# Side-chain swaps in a minibinder against a sensory transduction regulator

The target is the sensory transduction regulator from Megamonas hypermegale.

Target sequence: MNNKAAKFQEYLTANNITGFNHEEFSDEFHTVMFRSRIMIKGQEIPMAIILDDSIYRMIRIQLVSSVENTTEVVSYLNKLNAKYKSYKFYLTEQNNLILDSCIMGKDEDESEVIIAVLNNIIKQMQDEYSDLMHVVWSK

Starting binder sequence: MKRRRFYLPGEGEFGELTDQAIDFLREQAEKFDDESLFYFFLNYFNLDIEVNKDSPEYKKYKSSFEDFLFLLEQ

All structures and outcomes here are computed predictions, and none has been checked by experiment.

Step 1. The first swap is Phe32 to Arg, in a binder loop where the phenyl ring rests against the target's His134, Trp137 and Ser138. The variant ranks far lower than the starting sequence, which remains the working design. No reliable bound arrangement is predicted, so there are no new contacts to inspect. A flexible, charged side chain is probably a poor substitute for a flat, nonpolar ring on this aromatic patch.

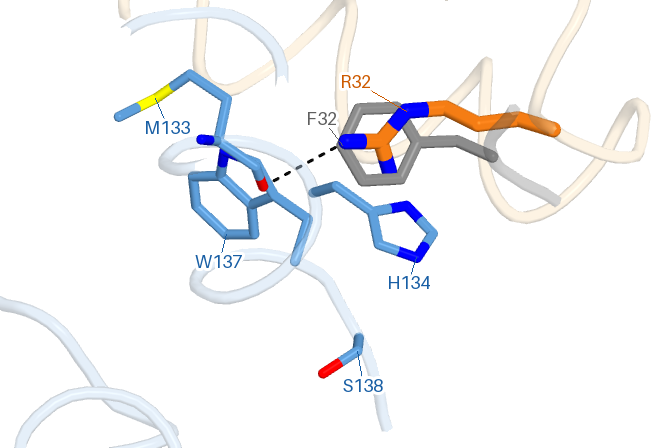
Phe32 to Arg, with the old side chain in gray, the new one in orange, and the target's Met133, His134, Trp137 and Ser138 in blue. Throughout, dashed lines are the polar contacts of just the one model drawn; some don't hold up in repeat predictions, and the text doesn't count them.

Step 2. In the binder's second helix, the swap is Asn43 to His. The asparagine touches the target's Trp137 and hydrogen-bonds through its backbone to the target's Gln43. This variant comes out ahead in the prediction and becomes the working design. Histidine keeps both contacts, adds side-chain hydrogen bonds to the target's Gln43 and Tyr129, and packs against Gln43 and Val64. A compact ring with polar nitrogens seems to suit this partly polar site, enough to outweigh a few contacts lost by the binder's Tyr44 and Ile49.

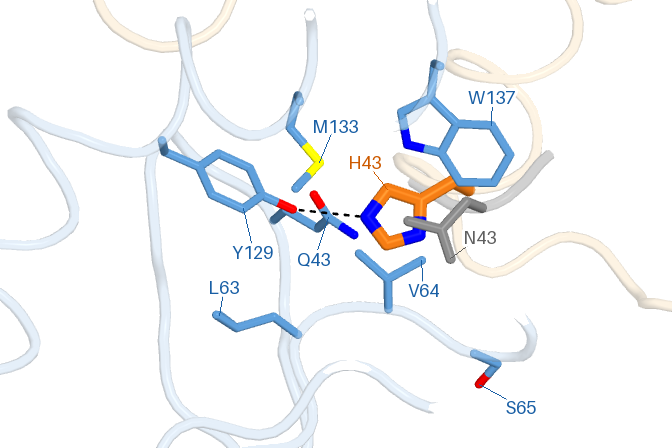
Asn43 to His, among the target's Gln43, Val64, Tyr129 and Trp137.

Step 3. Gln28 to Glu alters a residue in the binder's first helix that lies against the target's Ser130 and hydrogen-bonds to it. The ranking is essentially unchanged, and the working design keeps Gln28. Glutamate makes the same contacts, presumably because either an amide or a carboxylate can accept a hydrogen bond from serine.

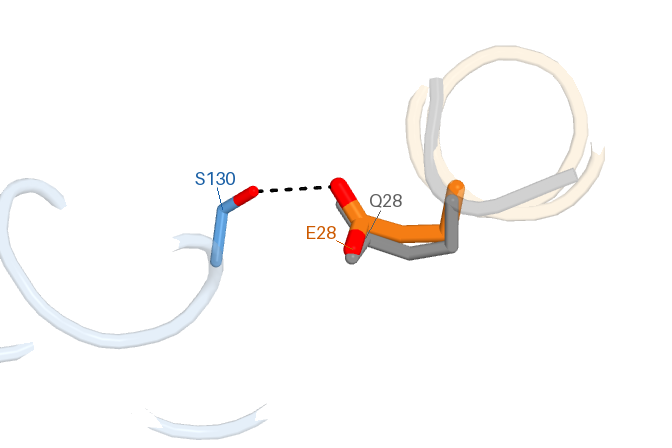
Gln28 to Glu, beside the target's Ser130.

Step 4. His43 to Tyr replaces the binder ring that hydrogen-bonds to the target's Gln43 and Tyr129 and leans on Val64 and Trp137. The result is expected to be a much weaker binder, so His43 stays. Tyrosine keeps the packing and the Tyr129 bond, and also reaches the target's Met133 and the backbone of Leu63. However, the hydrogen bonds to Gln43 disappear, and the binder's Tyr44 stops packing against the target's Lys41 and Gly42. The longer ring may disturb the local fit even while finding new partners.

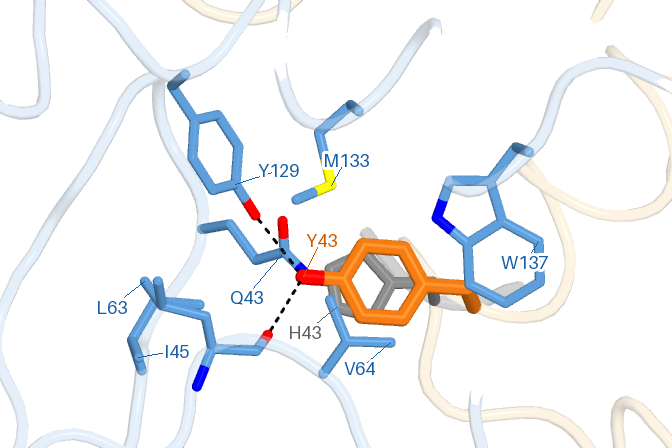
His43 to Tyr, with the target's Gln43, Leu63, Val64, Tyr129, Met133 and Trp137.

Step 5. Glu50 to Lys reverses the charge of a binder loop residue that has no consistent target contact in the working design. The variant ranks higher, and Lys50 is carried forward. The lysine only grazes the target's Ser66, while its binder neighbor Ile49 now settles against Ser66 and Trp137. So light a touch explains little, but the target's Glu68 is nearby and may favor a positive charge here over a negative one.

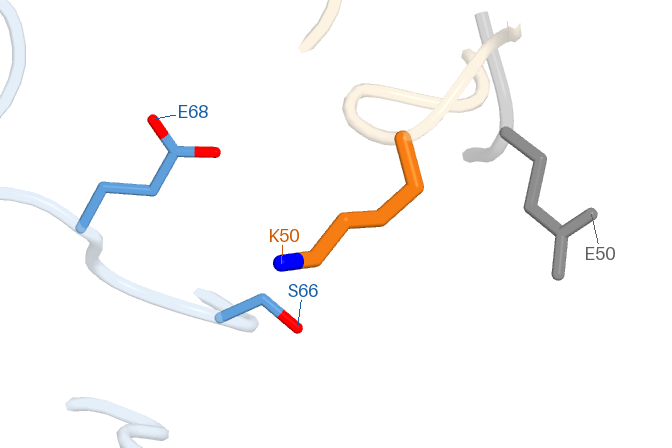
Glu50 to Lys, near the target's Ser66 and Glu68.

Step 6. His43 to Asn restores the binder's starting residue in place of the ring that contacts the target's Gln43, Val64, Tyr129 and Trp137. The prediction puts it far behind, and the working design retains histidine. Asparagine manages only the backbone hydrogen bond to Gln43 and the contact with Trp137. A salt bridge between the binder's Lys31 and the target's Asp131 also goes. This mirrors step 2 and supports the idea that histidine's additional bonds and packing matter.

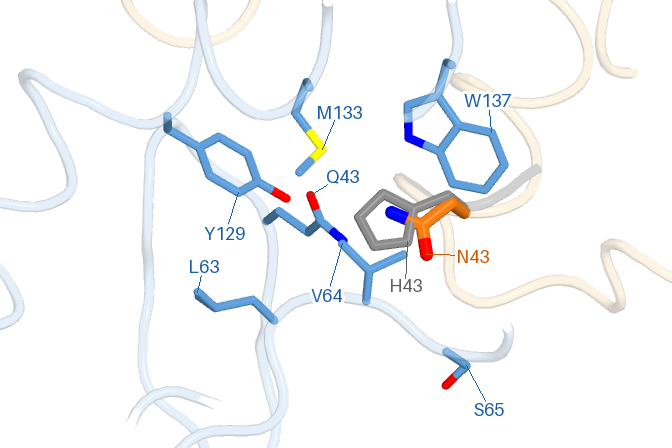
His43 to Asn, surrounded by the target's Gln43, Val64, Tyr129 and Trp137.

Step 7. Phe32 to Gln puts a neutral amide where the binder's ring lies against the target's Met133, His134, Trp137 and Ser138. It ranks far lower and is set aside. The prediction cannot place this variant on the target with any certainty. Since glutamine is uncharged, the drop with arginine in step 1 probably reflects loss of the ring more than the added charge alone.

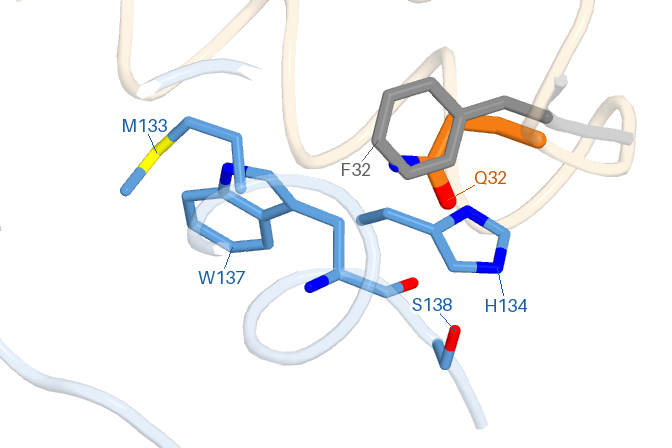
Phe32 to Gln, facing the target's Met133, His134, Trp137 and Ser138.

Step 8. Two swaps come together in the binder's second helix, Ser36 to Asp and His43 to Phe. The serine hydrogen-bonds to the target backbone at Trp137 and Lys139, and the histidine to the target's Gln43 and Tyr129. Much weaker binding is predicted, and neither swap is kept. No trustworthy model of the complex emerges. Both new side chains lack a hydrogen-bond donor, which could matter at either site, but their effects cannot be separated.

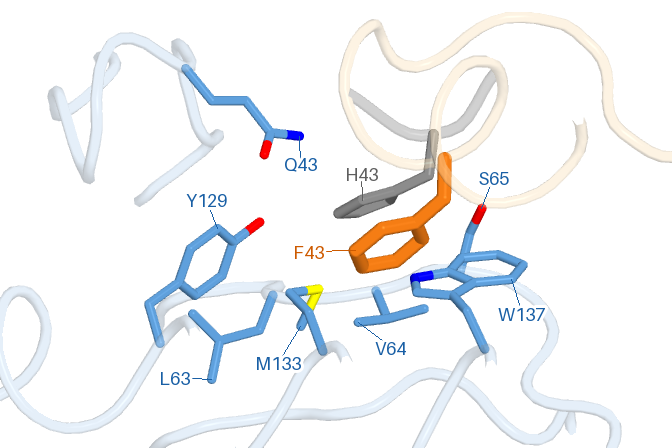
His43 to Phe, with the variant laid onto the earlier design's pose beside the target's Gln43, Val64, Tyr129 and Trp137.

Step 9. Phe24 to His changes a ring in the binder's first helix that nestles against the target's Lys41, Tyr129 and Ser130. This variant falls far behind in the prediction, leaving Phe24 in place. Its position on the target is too uncertain for contacts to be read. Histidine is smaller and more polar than phenylalanine, so the site likely needs a broad nonpolar surface, and being aromatic is not enough.

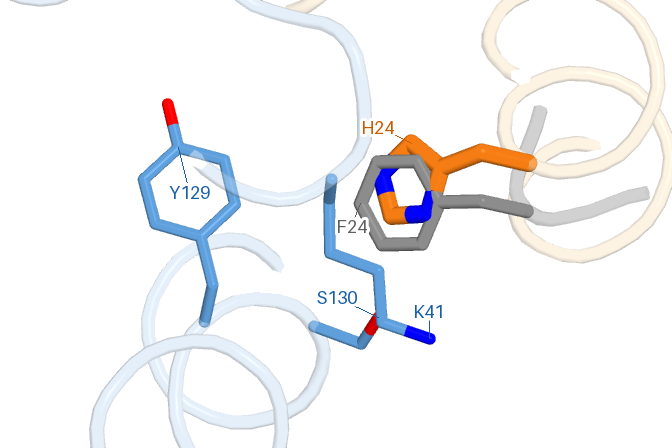
Phe24 to His, next to the target's Lys41, Tyr129 and Ser130.

Step 10. Phe32 to Ile places a branched hydrocarbon at the binder position that spans the target's Met133, His134, Trp137 and Ser138. The design ranks much lower, and the swap is dropped. Isoleucine reaches only Trp137. Other contacts shift too, with the binder's Glu27 replacing Lys31 as a partner of the target's Ser130, and the binder's Ile49 losing its packing. Hydrophobicity alone appears insufficient without the reach and flat face of phenylalanine.

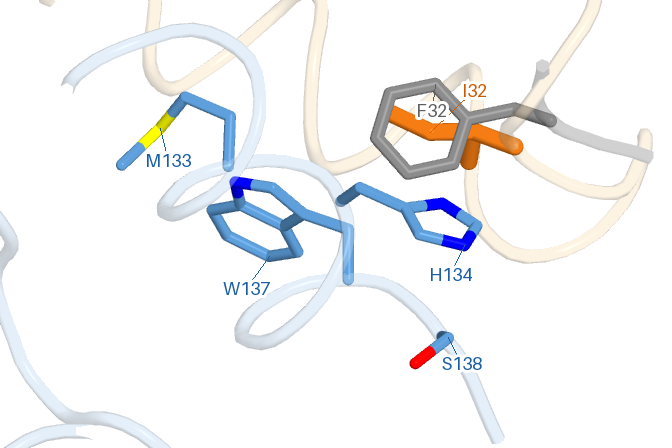
Phe32 to Ile, with the target's Met133, His134, Trp137 and Ser138.

Step 11. This step pairs Phe32 to Leu with His43 to Ser. The phenylalanine covers the target helix around His134 and Trp137, while the histidine links the target's Gln43, Val64, Tyr129 and Trp137. The pair is expected to give a far weaker binder, so the working design stands. Each new residue touches only Trp137, and the hydrogen bonds from binder position 43 are gone. Thinner contact at both sites is a plausible cause, though neither swap is tested alone.

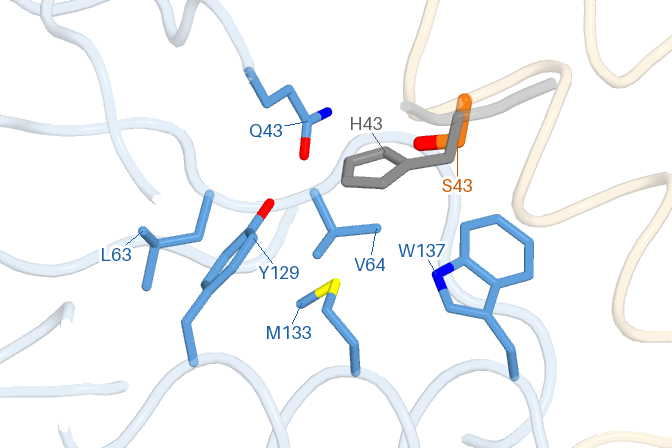
His43 to Ser, among the target's Gln43, Val64, Tyr129 and Trp137.

Step 12. Phe24 to His and Phe32 to Ile are combined, replacing one binder ring on the target's Lys41, Tyr129 and Ser130 and another on its Met133, His134, Trp137 and Ser138. The combination ranks far lower and is discarded. It has no dependable predicted placement on the target. Each swap causes a large drop by itself, and there is no sign that one compensates for the other.

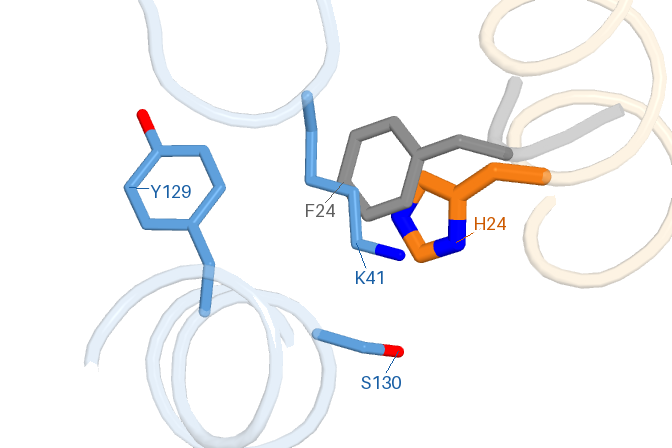
Phe24 to His, with the variant superimposed on the earlier design's pose near the target's Lys41, Tyr129 and Ser130.

Step 13. The swaps are Glu11 to Lys and Ile49 to Thr, both in binder loops. Glu11 has no lasting contact with the target, whereas Ile49 touches its Ser66 and Trp137. The prediction places this variant ahead, and both swaps join the working design. Thr49 keeps only the Trp137 contact, and Lys11 finds no steady partner. Meanwhile the binder's Lys50 packs against Ser66 and bonds to its backbone, and the backbone of the binder's Lys31 bonds to the target's His134. The smaller threonine may let its loop settle, or the charge change may help at a distance. Neither can be credited alone.

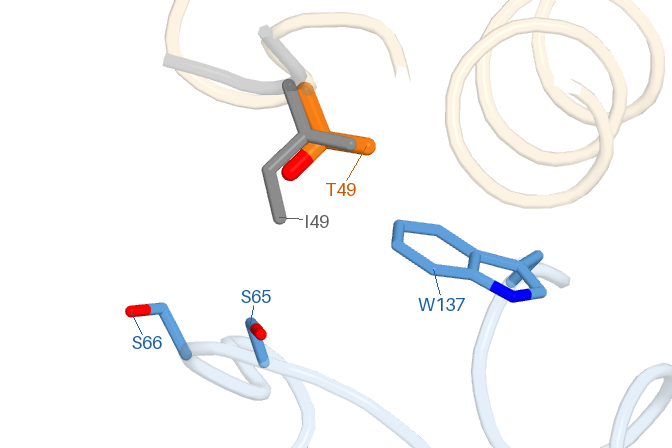
Ile49 to Thr, beside the target's Ser65, Ser66 and Trp137.

Step 14. Phe24 to Asp puts a short acid in place of the binder ring that meets the target's Lys41, Tyr129 and Ser130. Predicted binding is much weaker, and Phe24 is retained. Aspartate touches Lys41 and forms a salt bridge with it, but no longer reaches Tyr129 or Ser130. The binder's His43 also loses its hydrogen bond to Tyr129. Together with step 9, this suggests that nonpolar coverage is worth more here than pairing with the nearby charge.

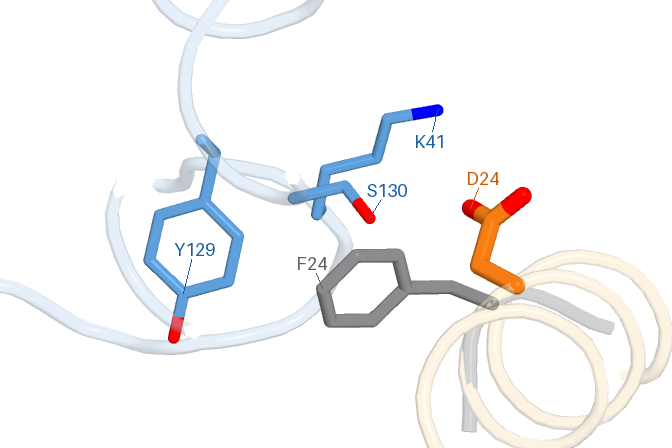
Phe24 to Asp, with the target's Lys41, Tyr129 and Ser130.

Step 15. Lys31 to Ile and Phe40 to Val alter the binder's first and second helices. Lys31 hydrogen-bonds to the target's Ser130 and, through its backbone, to His134, and it forms a salt bridge with Asp131. Phe40 sits against the target's Met133 and Trp137. The variant ranks lower and is not carried forward. Ile31 simply rests on His134, and Val40 reaches only Trp137. Lost polar bonds, reduced packing or both could account for the decline.

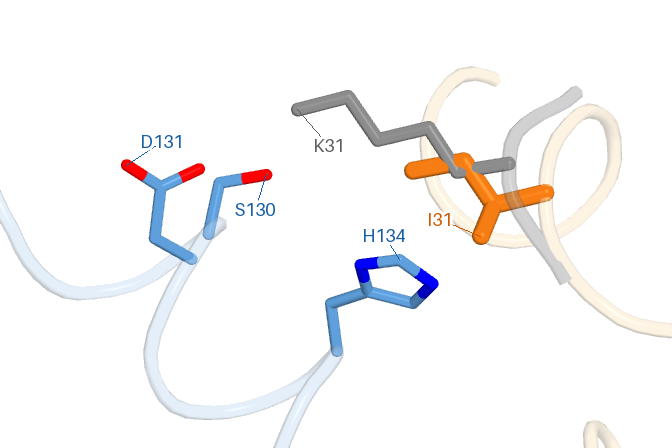
Lys31 to Ile, alongside the target's Ser130, Asp131 and His134.

Step 16. Ser36 to Asp comes with Phe40 to Leu. The binder's serine bonds to the target backbone at Trp137 and Lys139, and its phenylalanine contacts Met133 and Trp137. This pair comes out far behind in the prediction, and neither swap is adopted. Leu40 keeps both packing partners. Asp36 presses against the target's Trp137 and Ser138 and keeps the Lys139 bond, but loses the one to Trp137. A carboxylate may sit poorly near backbone carbonyls, which would also fit step 8, although Asp36 is never tried by itself.

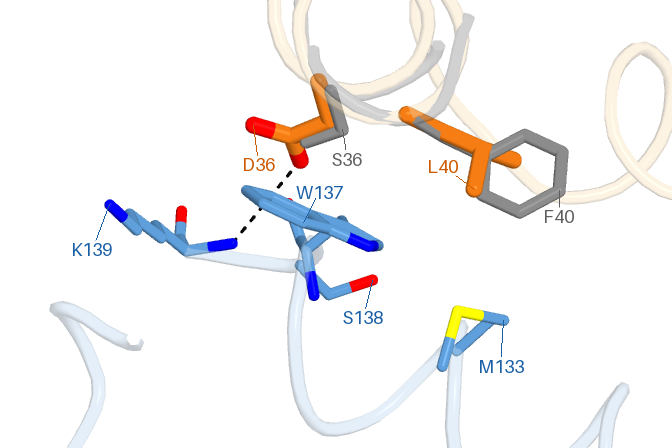
Ser36 to Asp and Phe40 to Leu, with the target's Met133, Trp137, Ser138 and Lys139.

Step 17. Tyr44 to Trp enlarges a ring in the binder's second helix that lies over the target's Gly42 and Gln43 and hydrogen-bonds to the backbone of Lys41 and Gly42. The two designs rank about level, so Tyr44 stays. Tryptophan preserves the packing without those hydrogen bonds. The binder's Gln20 and Ala21 gain contacts with the same target loop, while its Lys31 and His43 lose some polar ones. These gains and losses may roughly cancel.

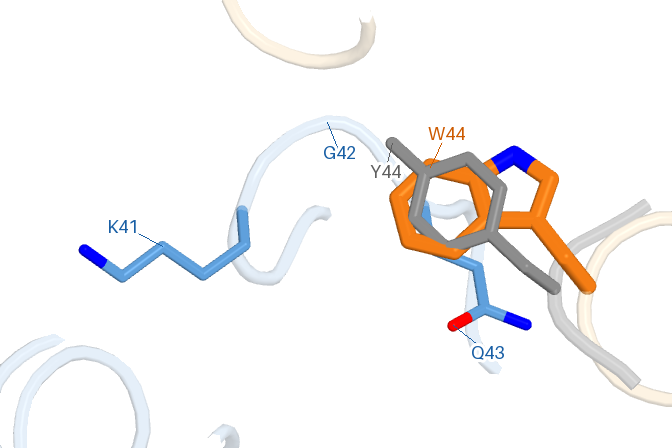
Tyr44 to Trp, by the target's Lys41, Gly42 and Gln43.

Step 18. Leu8 to Asn and Gly15 to Val fall in the binder's first and second strands, where neither old residue has a steady contact with the target. The variant is expected to be a stronger binder, and both swaps enter the working design. The new residues also stay clear of the target, but the binder's Lys11 now forms a salt bridge with the target's Glu44. The strands may position the loop between them differently, though the contacts do not show how, or which swap is responsible.

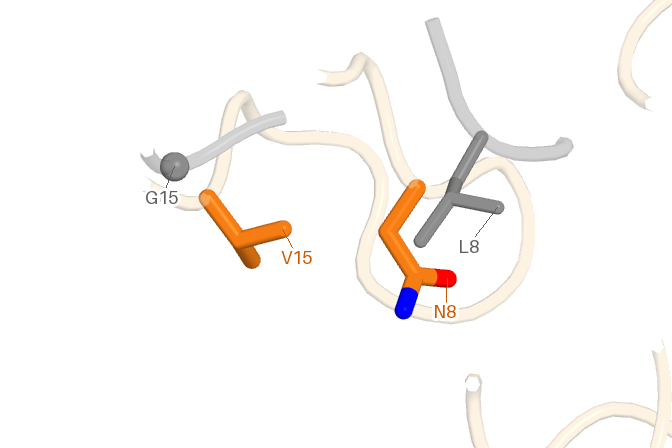
Leu8 to Asn and Gly15 to Val, with no target residue close enough to be drawn.

The working design after step 18 is the best of the series and ranks far higher than the start. It differs from the starting binder by Asn8, Lys11, Val15, His43, Thr49 and Lys50, and its interface is predicted with confidence.

Final binder sequence: MKRRRFYNPGKGEFVELTDQAIDFLREQAEKFDDESLFYFFLHYFNLDTKVNKDSPEYKKYKSSFEDFLFLLEQ

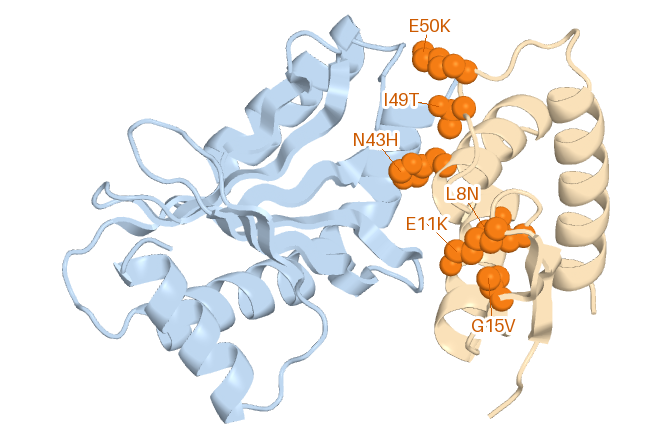
The whole final complex, with the target in pale blue, the binder in pale orange, and side chains that differ from the start as orange spheres.

Against this target, the predictions favor a binder that covers the helix from Tyr129 to Trp137 with aromatic side chains. The target's Trp137 is the hub, touched by the binder's Phe32, Tyr39, Phe40, His43 and Thr49. Phenylalanine is strongly preferred at binder positions 24 and 32 over every replacement tried. Binder position 43 favors histidine, probably because it combines compact packing with hydrogen bonds to the target's Gln43 and Tyr129. Lys31, Ser36 and Phe40 also look worth keeping, although that evidence comes only from paired swaps.

Around this core, the predictions accept glutamine or glutamate at binder position 28, and tyrosine or tryptophan at 44. They favor lysine over glutamate at 50 and, less certainly, at 11, and in the final model these lysines pair with the target's Glu68 and Glu44, respectively. They disfavor polar or charged replacements for Phe24 and Phe32, a smaller aliphatic side chain at 32, either asparagine or the longer tyrosine ring at 43, and possibly an acid at 36, close to the target's backbone.